Mutating a nanobody against a Cohnella LuxR family regulator

The target was a LuxR family transcriptional regulator from Cohnella.

Target sequence, possibly one domain of the protein: MDTRITTPLAVKPASSAELTLEPSIYHFGVRYGMTPRERDVLRLLILYGFKNDDMAGILHIAVKTIKNHLACMMGKTRTRSSRELQALFLRFMIQQSIEKKRVSTESRPALGEWDA

Starting nanobody, numbered sequentially rather than by an antibody scheme: QVQLVESGGGLVQAGGSLRLSCAASGSDYTFLSMGWYRQAPGKERELVAAITRFGSTNYADSVKGRFTISRDNAKNTVYLQMNSLKPEDTAVYYCNFLAVRRGTPSPRLQDYWGKGTPVTVSS

Folding the sequences together gives this model.
Amino acid sequence: MDTRITTPLAVKPASSAELTLEPSIYHFGVRYGMTPRERDVLRLLILYGFKNDDMAGILHIAVKTIKNHLACMMGKTRTRSSRELQALFLRFMIQQSIEKKRVSTESRPALGEWDA
Amino acid sequence: QVQLVESGGGLVQAGGSLRLSCAASGSDYTFLSMGWYRQAPGKERELVAAITRFGSTNYADSVKGRFTISRDNAKNTVYLQMNSLKPEDTAVYYCNFLAVRRGTPSPRLQDYWGKGTPVTVSS
Repeated sequence: MDTRITTPLAVKPASSAELTLEPSIYHFGVRYGMTPRERDVLRLLILYGFKNDDMAGILHIAVKTIKNHLACMMGKTRTRSSRELQALFLRFMIQQSIEKKRVSTESRPALGEWDA
Repeated sequence: QVQLVESGGGLVQAGGSLRLSCAASGSDYTFLSMGWYRQAPGKERELVAAITRFGSTNYADSVKGRFTISRDNAKNTVYLQMNSLKPEDTAVYYCNFLAVRRGTPSPRLQDYWGKGTPVTVSS
């Protein structure tokens, strides 16, 4: 059997949108205390904008369970709809980009053995 | 268009193991979910196991701890390792892929099924 099936290269390449957005989706989910399943719902909303039925199909859970996840996510983010949740994520991305530039300018490590 | 190729089914003694594989053609697709359903005679088709592109899994209670699902995104292939097989695992096993076509501005979820592969577990 080809052992490379389980390598990191076997899970790539992701779409350009996935590569760009995945770190922010993860950090947003952690910021608001989302569970792993809630973060899967977030990924599907942000990357694709799927309706509840489609998300239920992809995640192999009942539509009612998707609605429960969304309700919990809205509670954690103090939003009232998936539109508001998506808008909050957009503002979070913008703020993350601003903070990354500020930190990079003020505290960039010297070039050396640990420089990426 | 996506074509699914299943392999690995057959006849096995109780307590034995089988490994099912299902590979998809289609370089223009992202596969968001890959999984296995089964249907025994006279019963409804049921989910056995599924794995998302993000790595999360879902298993039927009847197979937890005995079956393991995994995927290889580079090969668009899903695997089901079935250990400690029981006669009640006897069924036709169907792979199911949920996909979107890459590069479309309004992606629509598409649903693909394998032809089914029989698994028989004798006592």

Nothing was measured at the bench: all structures and outcomes were computed predictions.

The first mutant carried Thr52→Asp in the binder's CDR2, where threonine only grazed the target's Ile58 and Leu59. It ranked far lower than the starting nanobody, which remained the working design. No reliable pose emerged. In this setting, a charge beside two hydrophobic side chains may have cost more in lost hydration than it recovered.

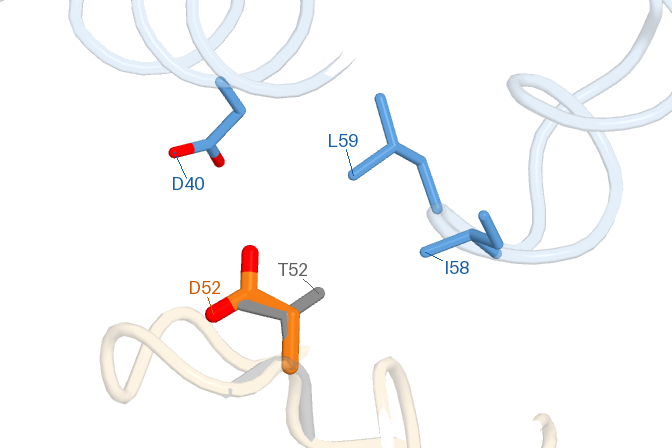
Thr52→Asp laid onto the earlier pose, with the old side chain gray, the new one orange, and target Asp40, Ile58 and Leu59 blue. The close-ups each come from a single predicted structure, whose polar contacts are dashed; the text counts only contacts that most of the models share.

Pro107→Ile changed a CDR3 residue in faint contact with target Tyr48 and Phe50. Predicted affinity was about the same, and proline stayed. Isoleucine did pack against Phe50, but that contact apparently added little.

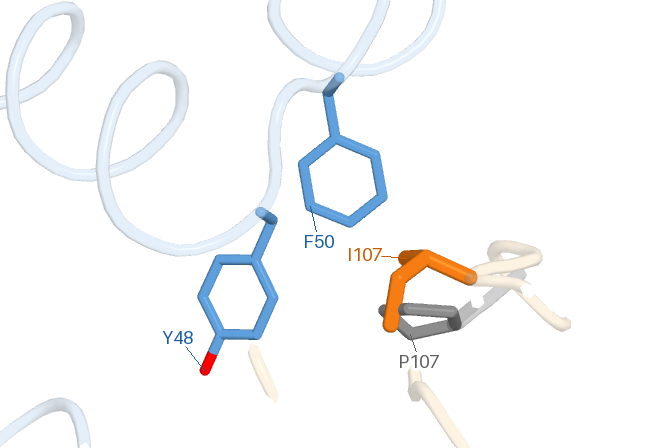
Pro107→Ile beside target Tyr48 and Phe50.

Also in CDR3, Leu109→Asn replaced a leucine lying against target Phe50, Asp54 and Ile58. The mutant ranked about level with the working design and was set aside. Asparagine kept the Phe50 and Ile58 contacts but lost Asp54, while binder Phe54 gained contact with target Asp40, and binder Pro107 with target Tyr48. Those gains may have offset the loss of leucine's hydrophobic surface.

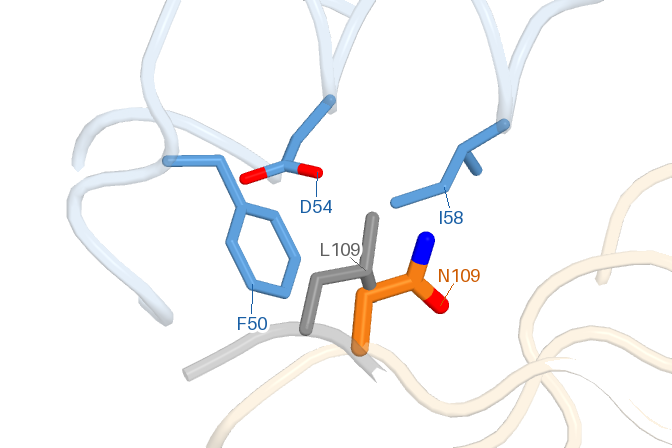
Leu109→Asn with target Phe50, Asp54 and Ile58.

Ser33→Leu altered a CDR1 serine that rested on target Ile58 and hydrogen-bonded both to its backbone and to target His60. This mutant was predicted to bind far more weakly and was dropped. It could not be placed confidently on the target. Leucine's side chain cannot form those bonds, and it was probably too large for a site so near the target's backbone.

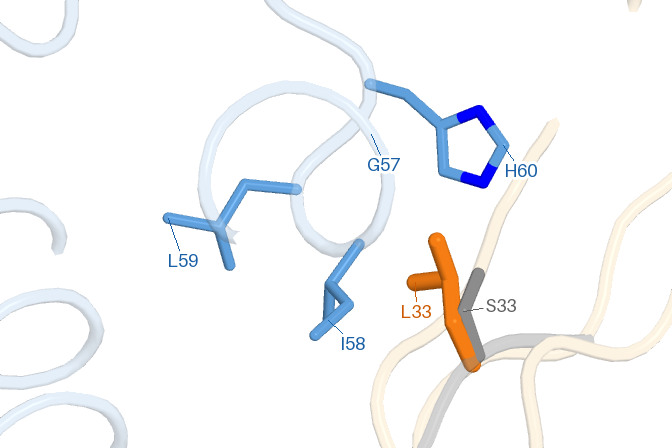
Ser33→Leu overlaid on the earlier pose, with target Gly57, Ile58, Leu59 and His60.

In CDR2, Asn58→Gly removed the side chain of a residue that packed against target His60 and hydrogen-bonded to its backbone. The mutation was expected to reduce affinity sharply, so asparagine was retained. No dependable complex was obtained. Glycine likely gave up an anchor on the His60 loop and may also have loosened the binder's backbone.

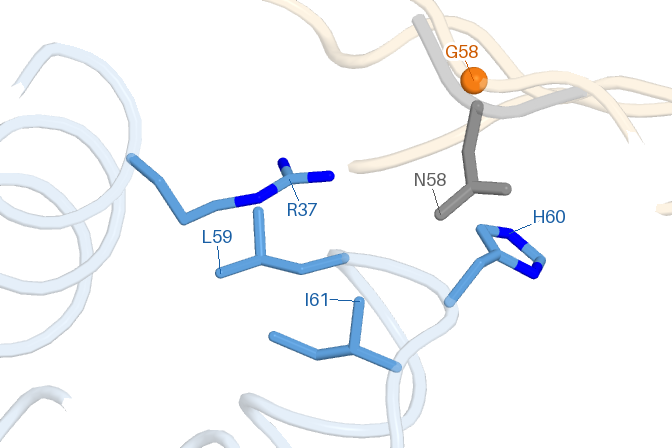
Asn58→Gly laid onto the earlier pose near target Arg37, Leu59, His60 and Ile61.

Ser33→Tyr put an aromatic ring in place of the serine bonded to target Ile58 and His60. The mutant ranked far lower and was discarded. Its binding pose was uncertain. Tyrosine has a hydroxyl too, but holds it much farther out, on a ring that presumably did not fit.

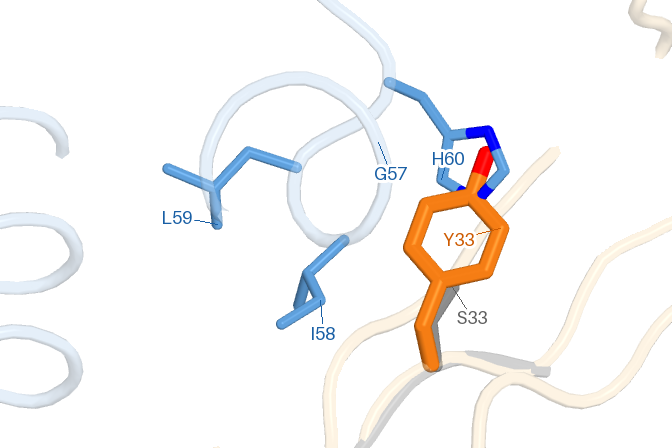
Ser33→Tyr superimposed on the earlier pose, with target Gly57 through His60.

Arg53→Ile exchanged a CDR2 arginine, salt-bridged to target Glu18, for a branched hydrophobic residue. The mutant was predicted to bind more tightly and became the working design. Ile53 packed against target Val11, and the neighboring binder Phe54 picked up a contact with target Asp40. A salt bridge often yields little once both partners shed water and a long side chain is immobilized, which may explain why this one was dispensable.

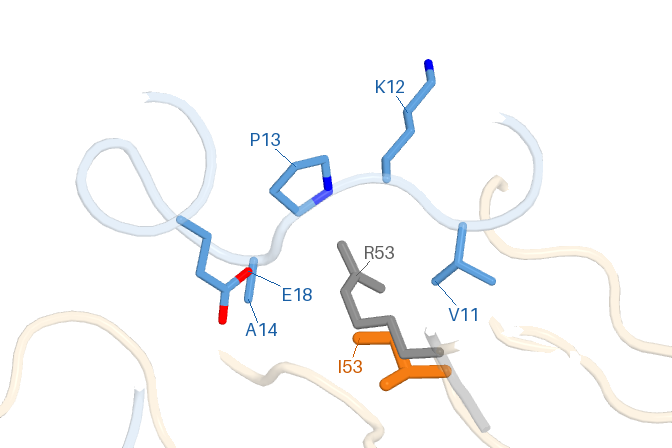
Arg53→Ile with target Val11, Lys12, Pro13, Ala14 and Glu18.

With Ile53 in place, Leu32→Val shortened a CDR1 side chain nestled among target Tyr48, Phe50 and Ile58. It ranked lower, and leucine was kept. Valine still met Tyr48 and Ile58 but not Phe50. Binder Ser33 also lost its packing on target Ile58, as did binder Thr52 on target Leu59. Leucine's length seemed necessary to span this hydrophobic patch.

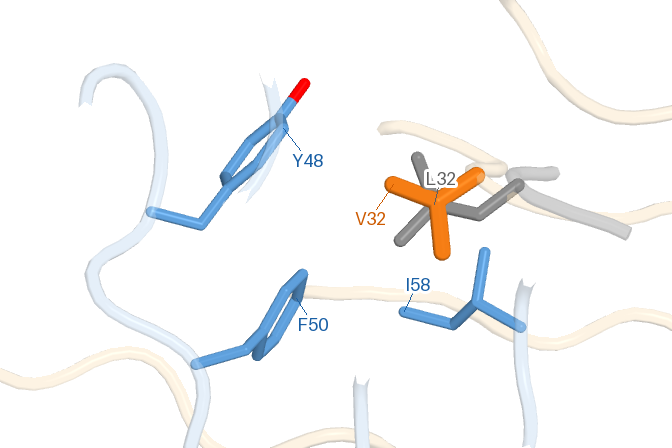
Leu32→Val against target Tyr48, Phe50 and Ile58.

Leu32→Asn offered the same three target residues a polar amide instead. A large drop in affinity was predicted, and the working design stood. The mutant had no well-defined pose. Asparagine roughly resembles leucine in shape, so its faring worse than valine suggested that the patch required a nonpolar partner as well as reach.

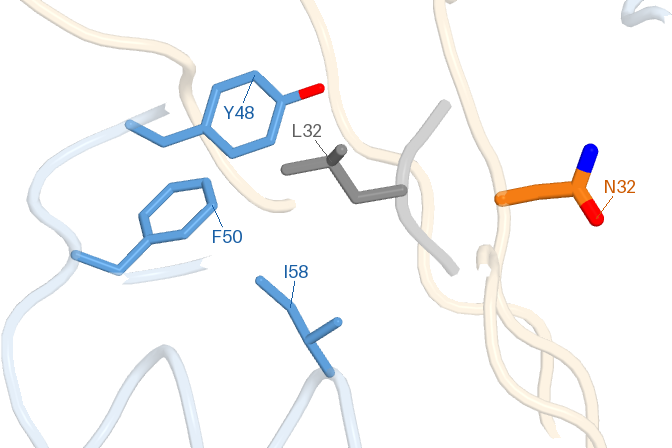
Leu32→Asn with target Tyr48, Phe50 and Ile58.

Gly55→Leu added a side chain at a CDR2 position that had no consistent contact with the target. The ranking hardly moved, and the mutation was not adopted. Leucine found no lasting partner either, so the position probably lay outside the interface.

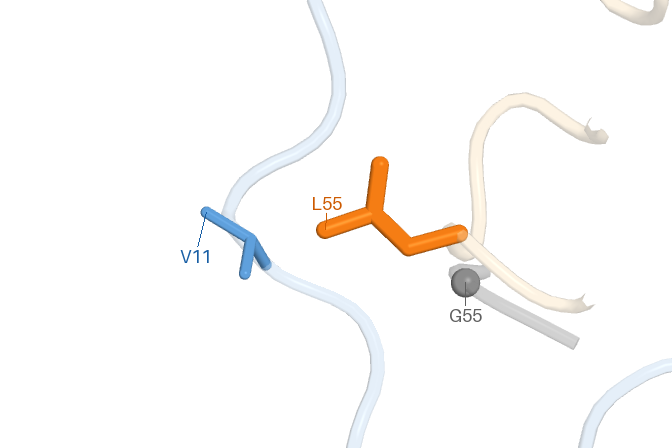
Gly55→Leu shown with target Val11.

Thr52→Met lengthened a residue that, in the working design, packed against target Leu59. The mutation was expected to reduce affinity and was left out. Methionine reached target Ile58 as well as Leu59, and the binder's framework Tyr37 gained packing and a hydrogen bond with target His60. However, binder Phe54 traded target Asp40 and Leu44 for target Leu47, and binder Ser33 came off target Ile58. The extra bulk appeared to displace contacts worth more than those it created.

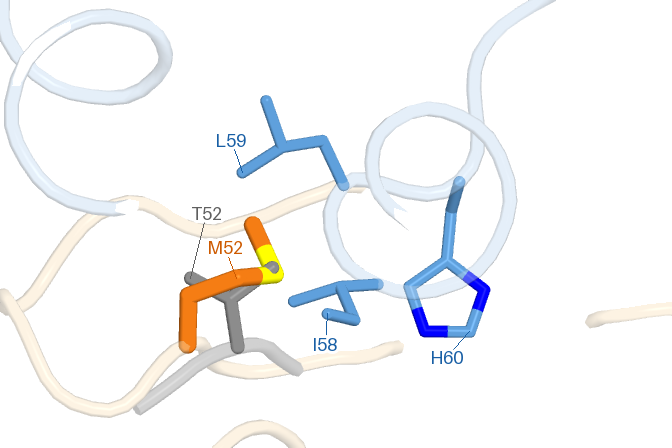
Thr52→Met beside target Ile58, Leu59 and His60.

Leu109→Phe enlarged the CDR3 residue touching target Phe50, Asp54 and Ile58. Binding was predicted to be much weaker, so leucine remained. Phenylalanine touched the same three residues, but the pose shifted, separating binder Ser33 from target Ile58 and binder Val100 from target Phe50. Since the smaller asparagine had been tolerated earlier, the likely problem was a rigid ring wedging the surfaces apart.

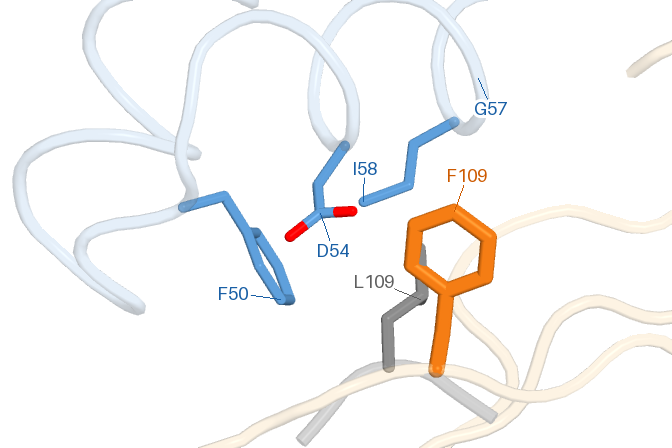
Leu109→Phe with target Phe50, Asp54, Gly57 and Ile58.

Ser33→Ile replaced a serine that by now packed on target Ile58 without its original hydrogen bonds. The mutant ranked far below the working design and was rejected. As with leucine and tyrosine, no convincing pose was found. With no steady hydrogen bond left to lose, crowding was the simplest explanation for all three.

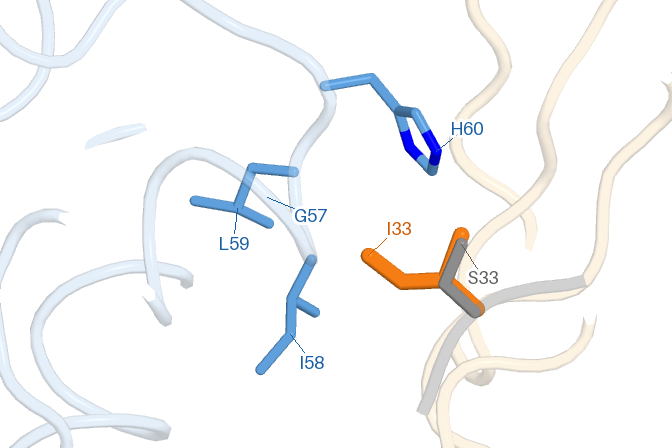
Ser33→Ile laid onto the earlier pose, with target Gly57 through His60.

In CDR2, Ser56→Val changed a residue that just brushed target Arg37 and Asp40. It was expected to leave affinity essentially unchanged, and serine stayed. Valine packed against Arg37, but a small nonpolar contact on this charged surface seemed to be worth little.

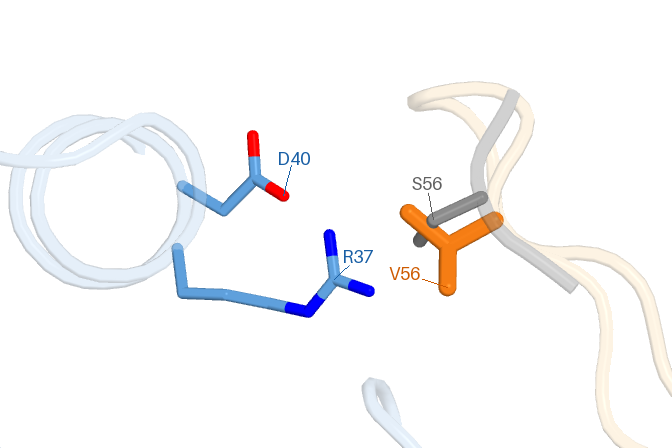
Ser56→Val near target Arg37 and Asp40.

Thr52→Asp was tried again, now next to Ile53, with the threonine resting on target Leu59. This time the mutation was expected to enhance affinity, and it joined the working design. Asp52 kept the Leu59 contact and formed a salt bridge with target Arg37. The only sequence difference from the first mutant was at binder position 53, so the reversal depended on that neighbor. Arg53 may have competed for the aspartate, or held the loop where the new charge could not reach Arg37.

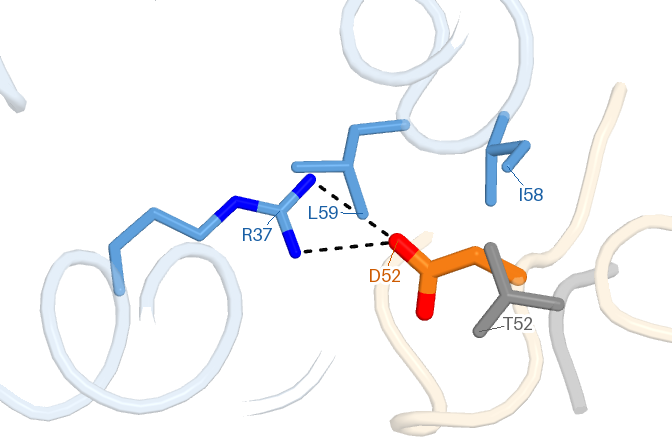
Thr52→Asp with target Arg37, Ile58 and Leu59.

Ser33→Ile was then repeated alongside Asp52 and Ile53, with the serine still lying against target Ile58. Once more the mutant was predicted to bind far more weakly, and it was not kept. It again lacked a trustworthy pose, suggesting that the CDR2 mutations had opened no room here.

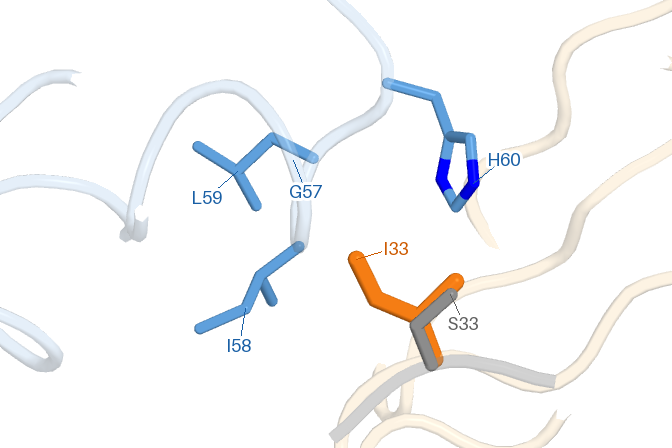
Ser33→Ile overlaid on the preceding design's pose, with target Gly57, Ile58, Leu59 and His60.

The best design overall carried Thr52→Asp and Arg53→Ile. It ranked far higher than the starting nanobody, although confidence in its modelled interface was only moderate.

Final sequence: QVQLVESGGGLVQAGGSLRLSCAASGSDYTFLSMGWYRQAPGKERELVAAIDIFGSTNYADSVKGRFTISRDNAKNTVYLQMNSLKPEDTAVYYCNFLAVRRGTPSPRLQDYWGKGTPVTVSS

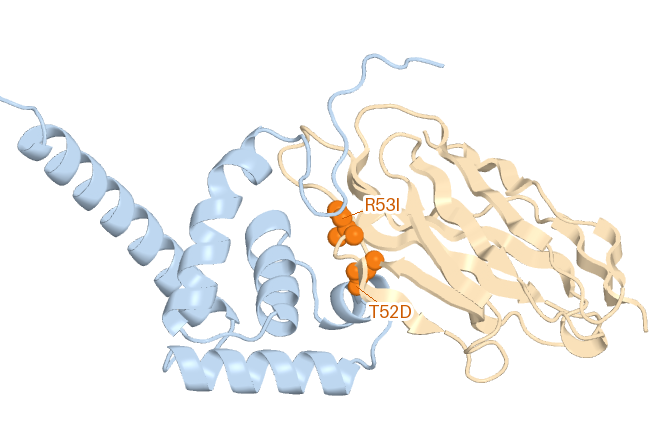
The final complex, with the target pale blue, the binder pale orange, and the binder's Asp52 and Ile53 side chains as orange spheres.

Taken together, the predictions favored a binder that covered the target's Tyr48, Phe50 and Ile58 with medium-sized hydrophobic side chains, supplied by Leu32, Leu98, Val100, Pro107 and Leu109. Binder position 32 appeared to need both leucine's reach and its nonpolar character, whereas position 109 tolerated asparagine. Position 33 did best as a small serine close against target Ile58. Target His60 was held by binder Asn58, through packing and a hydrogen bond to the histidine's backbone, with binder Leu47 and Ala50 alongside.

Elsewhere in CDR2, the predictions favored Asp52 paired with target Arg37, provided the adjacent residue was Ile53 rather than arginine. Ile53 had no steady target contact in the final model, so its value may have lain mainly in removing the arginine. Binder Phe54, never mutated, lay across target Asp40, Arg43, Leu44 and Leu59. The changes to avoid in the binder were bulk at 33, methionine at 52, phenylalanine at 109, a shorter or polar residue at 32, and loss of the side chain at 58. Extra hydrophobic surface at 55, 56 or 107 brought no predicted gain.